# Designing a nanobody against acyl-[acyl-carrier-protein]--UDP-N-acetylglucosamine O-acyltransferase

Target, from the spotted fever group (possibly a single domain): MKVYDSVKCNVVFGSAISNIQLGNLEEAEKNIQMMEDMFNQNLVDQTDIATIYYAKAKLFNIQGKNYEALRRIDDTINACIENGMKPQDLFLTGSYFIKLDVLNNLKKHQEALSLLE

Starting nanobody, numbered sequentially: QVQLVESGGGSVQAGGSLRLSCAASGSNIEILEAGWFRQAPGKEREGVAALKSLSGKTYYANSVKGRFTVSLDNAKNTVYLQMNSLKPEDTALYYCAAFIVTLGPSGIPGFHVYWGQGTQVTVSA

Predicted structure:
């Protein structure tokens, strides 16, 4: 039954985000690994790849690994768009805010301004 | 704070219908996925139905497929479960769960799974 596995994956994702925000980076890595394992075992839907990319981007961002964060957040945005999300959808909007932060860290200010539109 | 409130439970004879509602309260929220679960006395909680809001993709337990329909009203942030052709074995406490994104004042998104308190459905023979 996918219903239980999807909820479990979403709870683990929430834990990953909270752990990143609290600085518990080792635990966040374990949370992300659990999500990846569930995805690789086909226990969750293909659209859940976007949340995995998002969590990885957040982790790389807090670690100061700005190019890795940029790659993962671009993967997040592309997955969202391929699933039909529009710029006003909050998950996609939030992903753009992370990308803005990463671009500012990389001193790519012109590209960051174009995201603000 | 986000709150999920279920309603629409009650008693009905076999063959009848009920419509459950699960309303999410709060500002700057969006439901990314929602689902219905049930627990009968002495049994494990089971997943009944789920909907991924952006794709519209739905999932059902085999025991309810063809009889139950999950849907979402984005304007009201409310998830519904239409239950038709009800059977005594559908008797249970029904819970909604929702995976919700919130957008804070700095633009940083928050993500949480919320659970409702449950609403009783009783189907008599």
């Amino acid at each position: 039954m996918k219903v239980y596995d999807s909820v479990k994956c979403n709870v683990v994702f929430g834990s990953a985000i909270s752990n990143i925000q609290l600085g518990n980076l080792e635990e966040a890595e374990k949370n992300i690994q659990m999500m990846e394992d569930m995805f690789n075992q086909n226990l969750v839907d293909q659209t859940d790849i976007a949340t995995i990319y998002y969590a990885k981007a957040k982790l790389f961002n807090i670690q100061g690994k700005n190019y890795e964060a940029l790659r993962r957040i671009d993967d997040t945005i592309n997955a969202c768009i391929e699933n039909g999300m529009k710029p006003q959808d909050l998950f996609l909007t939030g992903s753009y805010f992370i990308k803005l932060d990463v671009l500012n860290n990389l001193k790519k200010h012109q590209e960051a301004l174009s995201l603000l539109e | 704070q986000v709150q999920l409130v279920e309603s629409g439970g009650g008693s009905v004879q076999a063959g009848g219908s009920l419509r459950l509602s699960c309303a999410a309260s709060g500002s700057n929220i969006e439901i990314l996925e929602a689902g219905w679960f049930r627990q009968a006395p002495g049994k494990e909680r089971e997943g009944v139905a789920a909907l991924k809001s952006l794709s519209g993709k739905t999932y059902y337990a085999n025991s309810v497929k063809g009889r139950f329909t999950v849907s979402l009203d984005n304007a009201k942030n409310t998830v519904y479960l239409q239950m038709n052709s009800l059977k005594p074995e559908d008797t249970a406490l029904y819970y909604c769960a929702a995976f919700i994104v919130t957008l804070g004042p700095s633009g940083i998104p928050g993500f949480h799974v919320y659970w409702g308190q449950g609403t009783q459905v009783t189907v008599s023979a």

All structures and binding outcomes here are computed predictions, not laboratory measurements.

## CDR1 and its neighbours

Is a variant with the nanobody changes Glu30 to Gln and Ser55 to Thr affinity-enhancing, affinity-reducing or neutral?

Result: Affinity-enhancing, by prediction. Glu30 sits near the target's Asp89, pairing two negative charges. Gln30 hydrogen-bonds to that aspartate instead and keeps the bond to the target's Leu90 backbone. Relieved repulsion is a plausible cause, though Thr55 also adds a faint contact with the target's Thr47 and Asn83. This variant becomes the reference, the best design so far, on which further changes are made.

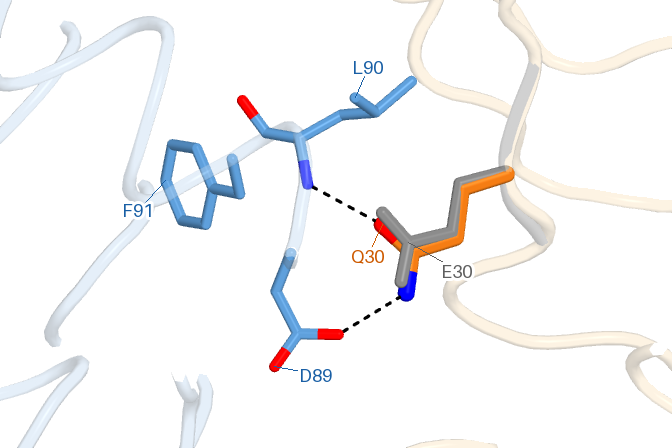
Glu30 to Gln beside the target's Asp89 and Leu90, with the old side chain gray, the new one orange and target residues blue. Dashes in these pictures mark polar contacts in a single prediction; the discussion ignores those that don't recur across predictions.

Does the nanobody bind better with Glu33 to Trp and Phe99 to Leu?

Result: No, predicted binding is far worse. Trp33 removes a negative charge near the target's Asp48, but keeps only the first of Glu33's hydrogen bonds to the target's Ser6 and Asn10. In CDR3, Leu99 meets the target's Asn10 and Phe13 as Phe99 does, but without an aromatic ring. Either loss could matter, and the reference stands.

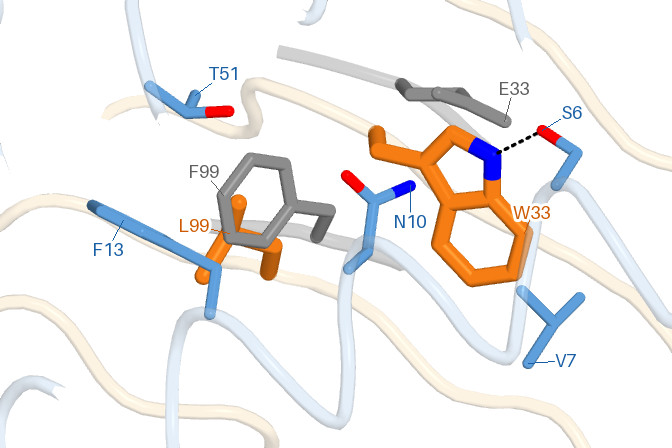
Glu33 to Trp and Phe99 to Leu near the target's Ser6, Asn10 and Phe13.

## Aromatic contacts in CDR2 and CDR3

What is the binding outcome of Asn28 to Gln, Tyr59 to Gly and Phe111 to Tyr?

Result: No meaningful shift is predicted, so none is kept. Gly59 gives up a hydrogen bond to the target's Asp45. Tyr111 stays against the target's Phe13, Tyr54 and Phe91, adding contact with Ile17 and a hydrogen bond to Tyr54. Gain and loss may cancel, or both may be minor. Position 28 remains peripheral.

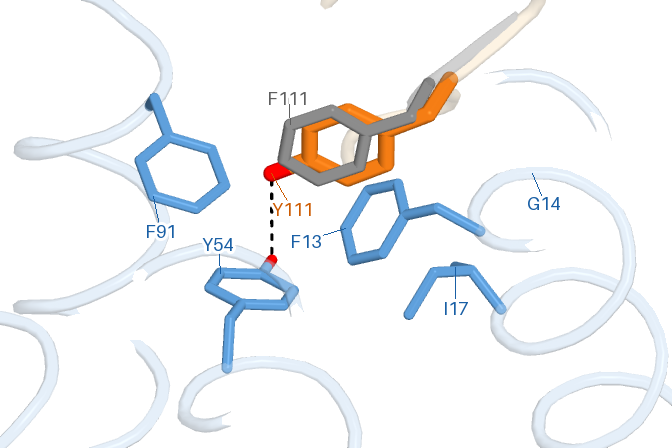
Phe111 to Tyr among the target's Phe13, Ile17, Tyr54 and Phe91.

Is binding preserved with Tyr59 to Asp and Phe111 to Asp?

Result: No, it is reduced in the model, and both are dropped. Asp59 loses the bond to the target's Asp45 and rests against its Val3. Asp111 has no lasting contact, whereas Phe111 lies against three aromatic target residues. A small, charged side chain probably suits that greasy patch poorly.

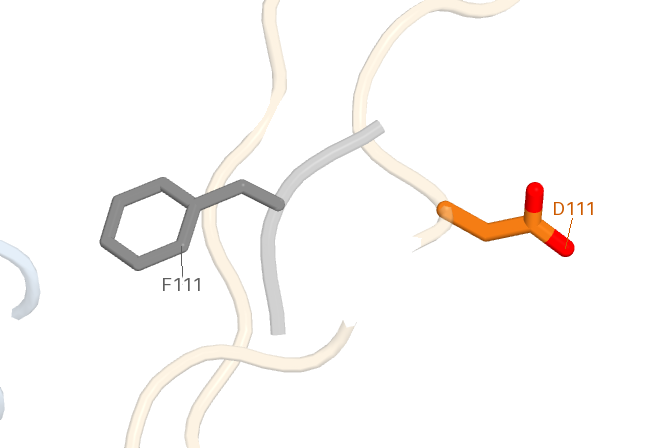
Phe111 to Asp, with the old binder laid onto the new pose and no target residue close enough to draw.

## CDR2 and the target's aspartates

Would Lys52 to Thr and Pro109 to Tyr leave the nanobody binding any differently from the reference?

Result: Yes, far more weakly, according to the model. Thr52 hydrogen-bonds to the target's Thr47 but cannot replace Lys52's salt bridge to Asp48. The nanobody's Lys57 also loses its bridge to the target's Asp45. Tyr109 keeps contact with the target's Gly94 while trading Tyr54 for Leu90. The lost charge pairs are the likelier culprit, and neither change stays.

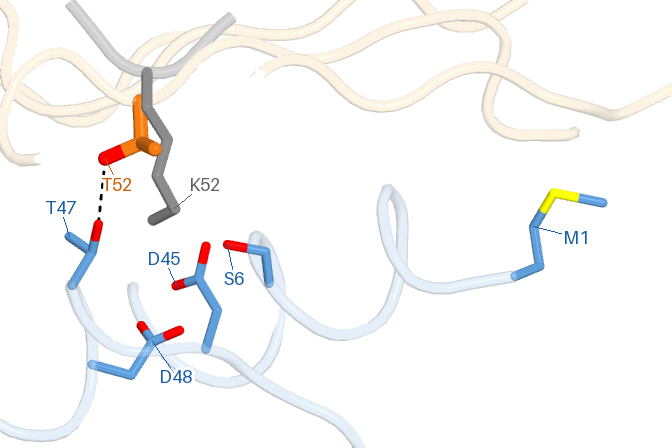
Lys52 to Thr near the target's Asp45, Thr47 and Asp48.

How does the variant with Asn28 to Gly, Lys52 to Arg and Gly107 to Ala classify: enhancing, reducing or neutral?

Result: Affinity-reducing, as computed, so the reference holds. Arg52 keeps the bridge to the target's Asp48, adds one to Asp45, and hydrogen-bonds to Ser6 and Thr47. Ala107 settles against the target's Phe97, which Gly107 only grazes, and position 28 stays marginal. These richer contacts do not explain the decline.

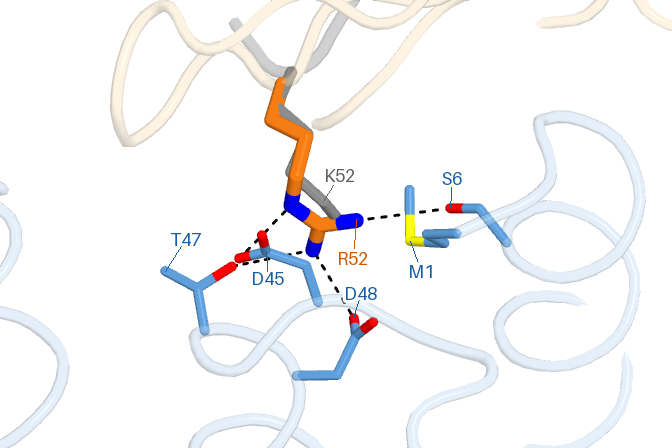
Lys52 to Arg beside the target's Ser6, Asp45, Thr47 and Asp48.

## Along CDR3

Does the nanobody bind better with Phe99 to Tyr and Gly107 to Ser?

Result: No, far worse in the prediction, and both are discarded. Tyr99 retains the contacts with the target's Asn10 and Phe13, and Ser107 leans on the target's Phe97, so the contacts offer no clear cause. An added hydroxyl may fit poorly at 99, or the loop may need glycine's flexibility at 107.

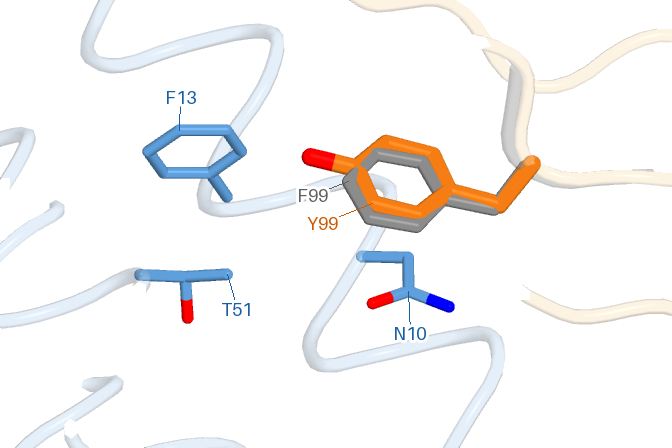
Phe99 to Tyr near the target's Asn10, Phe13 and Thr51.

What do Pro109 to Phe and Gly110 to Asp do to binding?

Result: A predicted improvement. Pro109 touches the target's Tyr54 and Gly94. Phe109 leaves Tyr54 but spreads across Leu90, Thr93, Gly94 and Phe97, and its backbone hydrogen-bonds to the target's Gln21. Asp110 brushes Gln21 too, where Gly110 has no stable contact. The ring plausibly covers the surface that the target's tiny Gly94 leaves open, though its effect is not isolated. Both changes enter the reference.

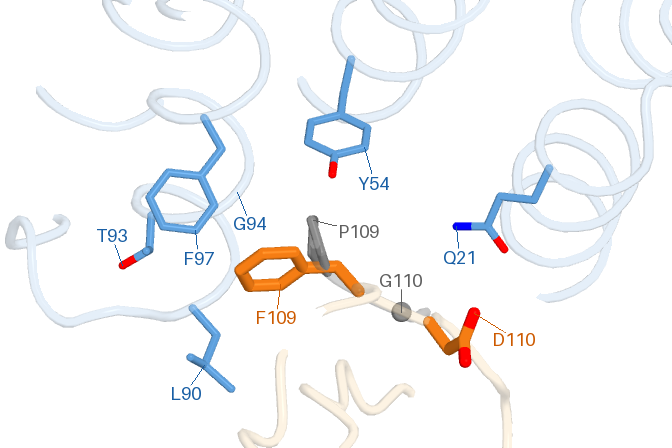
Pro109 to Phe and Gly110 to Asp near the target's Gln21, Leu90, Thr93, Gly94 and Phe97.

## Around the target's Met85 and Phe91

Is binding preserved with Leu54 to Phe, Ile108 to Arg and His112 to Asn?

Result: Preserved and improved, the model says. Phe54 keeps leucine's contact with the target's Met85, a good partner for an aromatic ring, and exchanges Asn83 for Asp89. Arg108 lies against the target's Gln21, which Ile108 hardly reaches, and the nanobody's Asp110 takes over the hydrogen bond to Gln21 from Phe109. Asn112 loses a faint touch on the target's Ser18. The credit cannot be divided, and all three are carried forward.

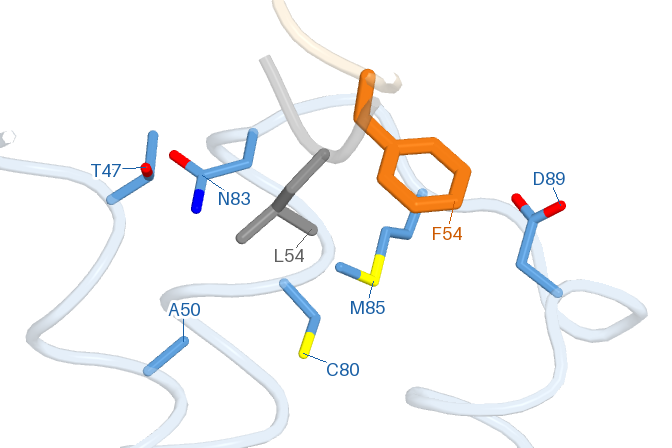
Leu54 to Phe beside the target's Asn83, Met85 and Asp89.

Would Lys52 to Tyr and Phe54 to Ser make any difference to binding?

Result: Yes, it is expected to be far weaker, so neither is adopted. The model cannot place this variant reliably, leaving its contacts unknown. Chemically, tyrosine cannot form Lys52's salt bridge with the target's Asp48, and serine offers the target's Met85 little hydrophobic surface.

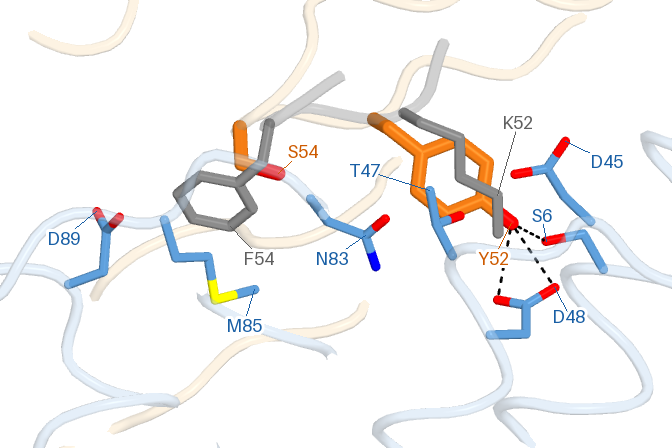
Lys52 to Tyr and Phe54 to Ser, shown with the target's Asp45, Asp48, Met85 and Asp89.

Are Ile29 to Asn, Leu32 to Val and Phe54 to Ile together enhancing, reducing or neutral?

Result: Strongly affinity-reducing, by prediction. Unlike Leu32, the shorter Val32 makes no consistent contact with the target's Phe91. Ile54 keeps the target's Met85 but loses Asp89, while position 29 only skims the target's Leu90 either way. Thinner packing at two sites may explain the drop. The reference is unchanged.

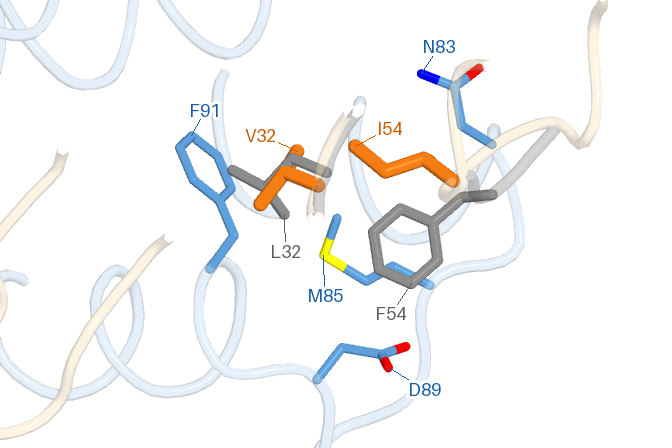
Phe54 to Ile and Leu32 to Val near the target's Met85, Asp89 and Phe91.

Does the nanobody bind better with Phe54 to Leu and Phe109 to Val?

Result: No, modelled binding is far worse, and both are rejected. Leu54 returns to the target's Asn83 and Met85, giving up Asp89. Val109 touches only the target's Gly94, losing Leu90, Thr93 and Phe97. Removing two rings at once may be costly, but this variant cannot show how much each matters.

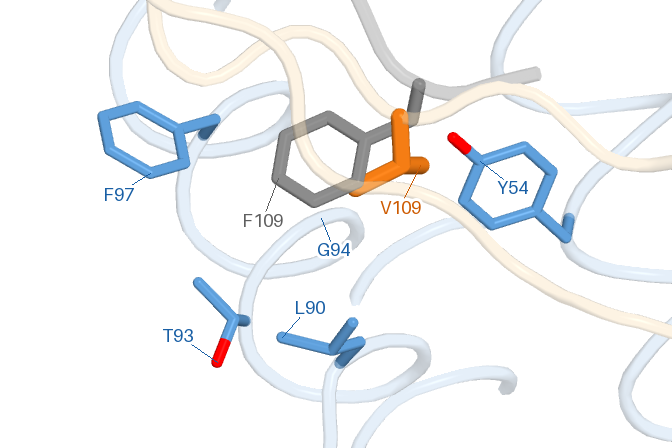
Phe109 to Val near the target's Leu90, Thr93, Gly94 and Phe97.

What is the outcome of Leu32 to Ile and Phe99 to Tyr?

Result: A large predicted reduction, with no trustworthy pose from which to read contacts. In the reference, which stays, Leu32 meets the target's Phe91, and Phe99 meets its Asn10 and Phe13. Tyr99 now appears in two much weaker variants, casting suspicion on it, although isoleucine's different branching could also contribute.

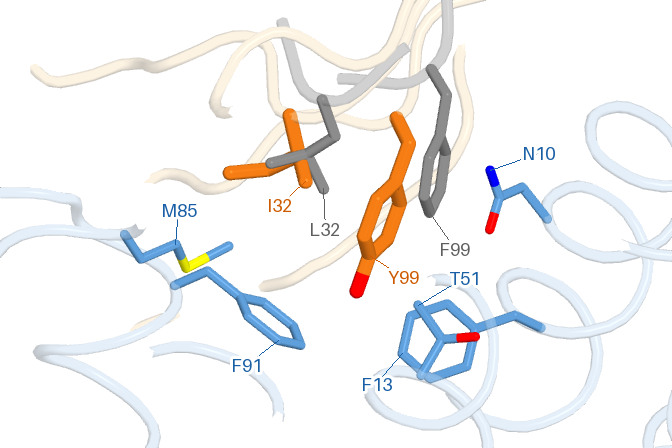
Phe99 to Tyr and Leu32 to Ile, shown with the target's Asn10, Phe13 and Phe91.

## The loops facing the target's Leu90

Is binding preserved with Asn28 to Tyr, Ala50 to Leu and Phe109 to Val?

Result: Yes, essentially preserved in the prediction, though without a gain to carry forward. Val109 again touches only the target's Gly94. Leu50 meets the target's Val3 as Ala50 does, and Tyr28 remains at the fringe of the target's Leu90. So Phe109 appears dispensable in this setting. The larger Leu50 may compensate, or the earlier drop with Val109 may owe more to losing Phe54.

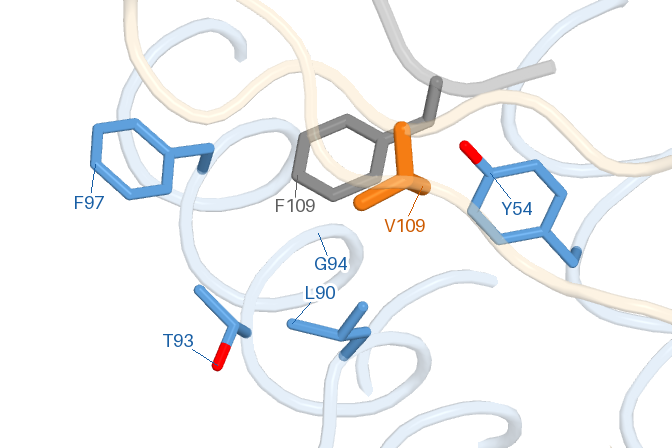
Phe109 to Val, shown with the target's Leu90, Thr93, Gly94 and Phe97.

Would Gln30 to Phe, Val101 to Phe and Phe111 to Glu alter binding relative to the reference?

Result: Yes, it is predicted to be far weaker, and none is kept. The pose is too uncertain to assign contacts. Phe30 lacks glutamine's hydrogen-bonding side chain for the target's Asp89, Phe101 may crowd the target's Leu90, and Glu111, like Asp111 before it, swaps a ring suited to the aromatic patch for a charge.

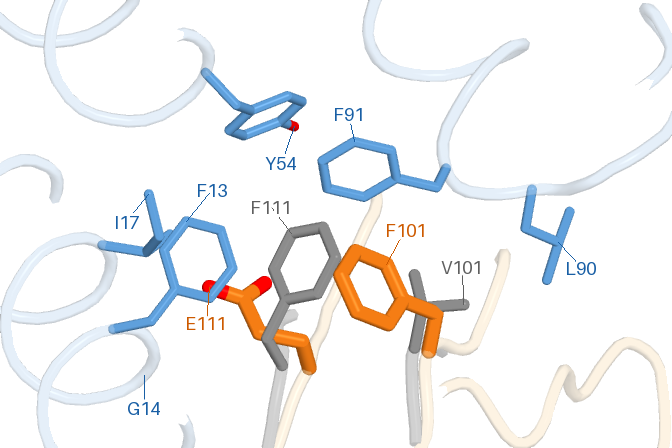
Phe111 to Glu and Val101 to Phe near the target's Phe13, Tyr54, Leu90 and Phe91, with the variant laid onto the earlier design's pose.

## What this target wants

The best design carries Gln30, Phe54, Thr55, Arg108, Phe109, Asp110 and Asn112. It is predicted to bind far better than the start, with a confidently modelled interface.

Final sequence: QVQLVESGGGSVQAGGSLRLSCAASGSNIQILEAGWFRQAPGKEREGVAALKSFTGKTYYANSVKGRFTVSLDNAKNTVYLQMNSLKPEDTALYYCAAFIVTLGPSGRFDFNVYWGQGTQVTVSA

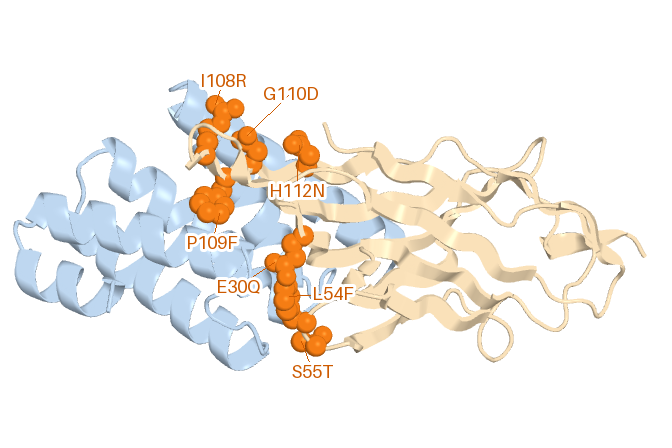
The final complex, with the target pale blue, the binder pale orange and side chains that differ from the start as orange spheres.

Changes always come in groups here, so lessons about single positions are inferences. On the target's hydrophobic surface, the predictions favor an aromatic ring at nanobody position 111 against Phe13, Tyr54 and Phe91, along with Phe99 against Phe13, Leu32 against Phe91 and Phe54 against Met85. Phe109 covers the area around the target's Gly94, but the case for needing it is mixed.

At the polar sites, they favor neutral Gln30 beside the target's Asp89, Lys52 and Lys57 paired with its Asp48 and Asp45, Glu33 bonded to its Ser6 and Asn10, and Arg108 and Asp110 at its Gln21.

They argue against acidic side chains at nanobody position 111, smaller ones at 54, and replacing Leu32, Lys52, Phe99 or Gly107, even with close chemical relatives that keep or add contacts.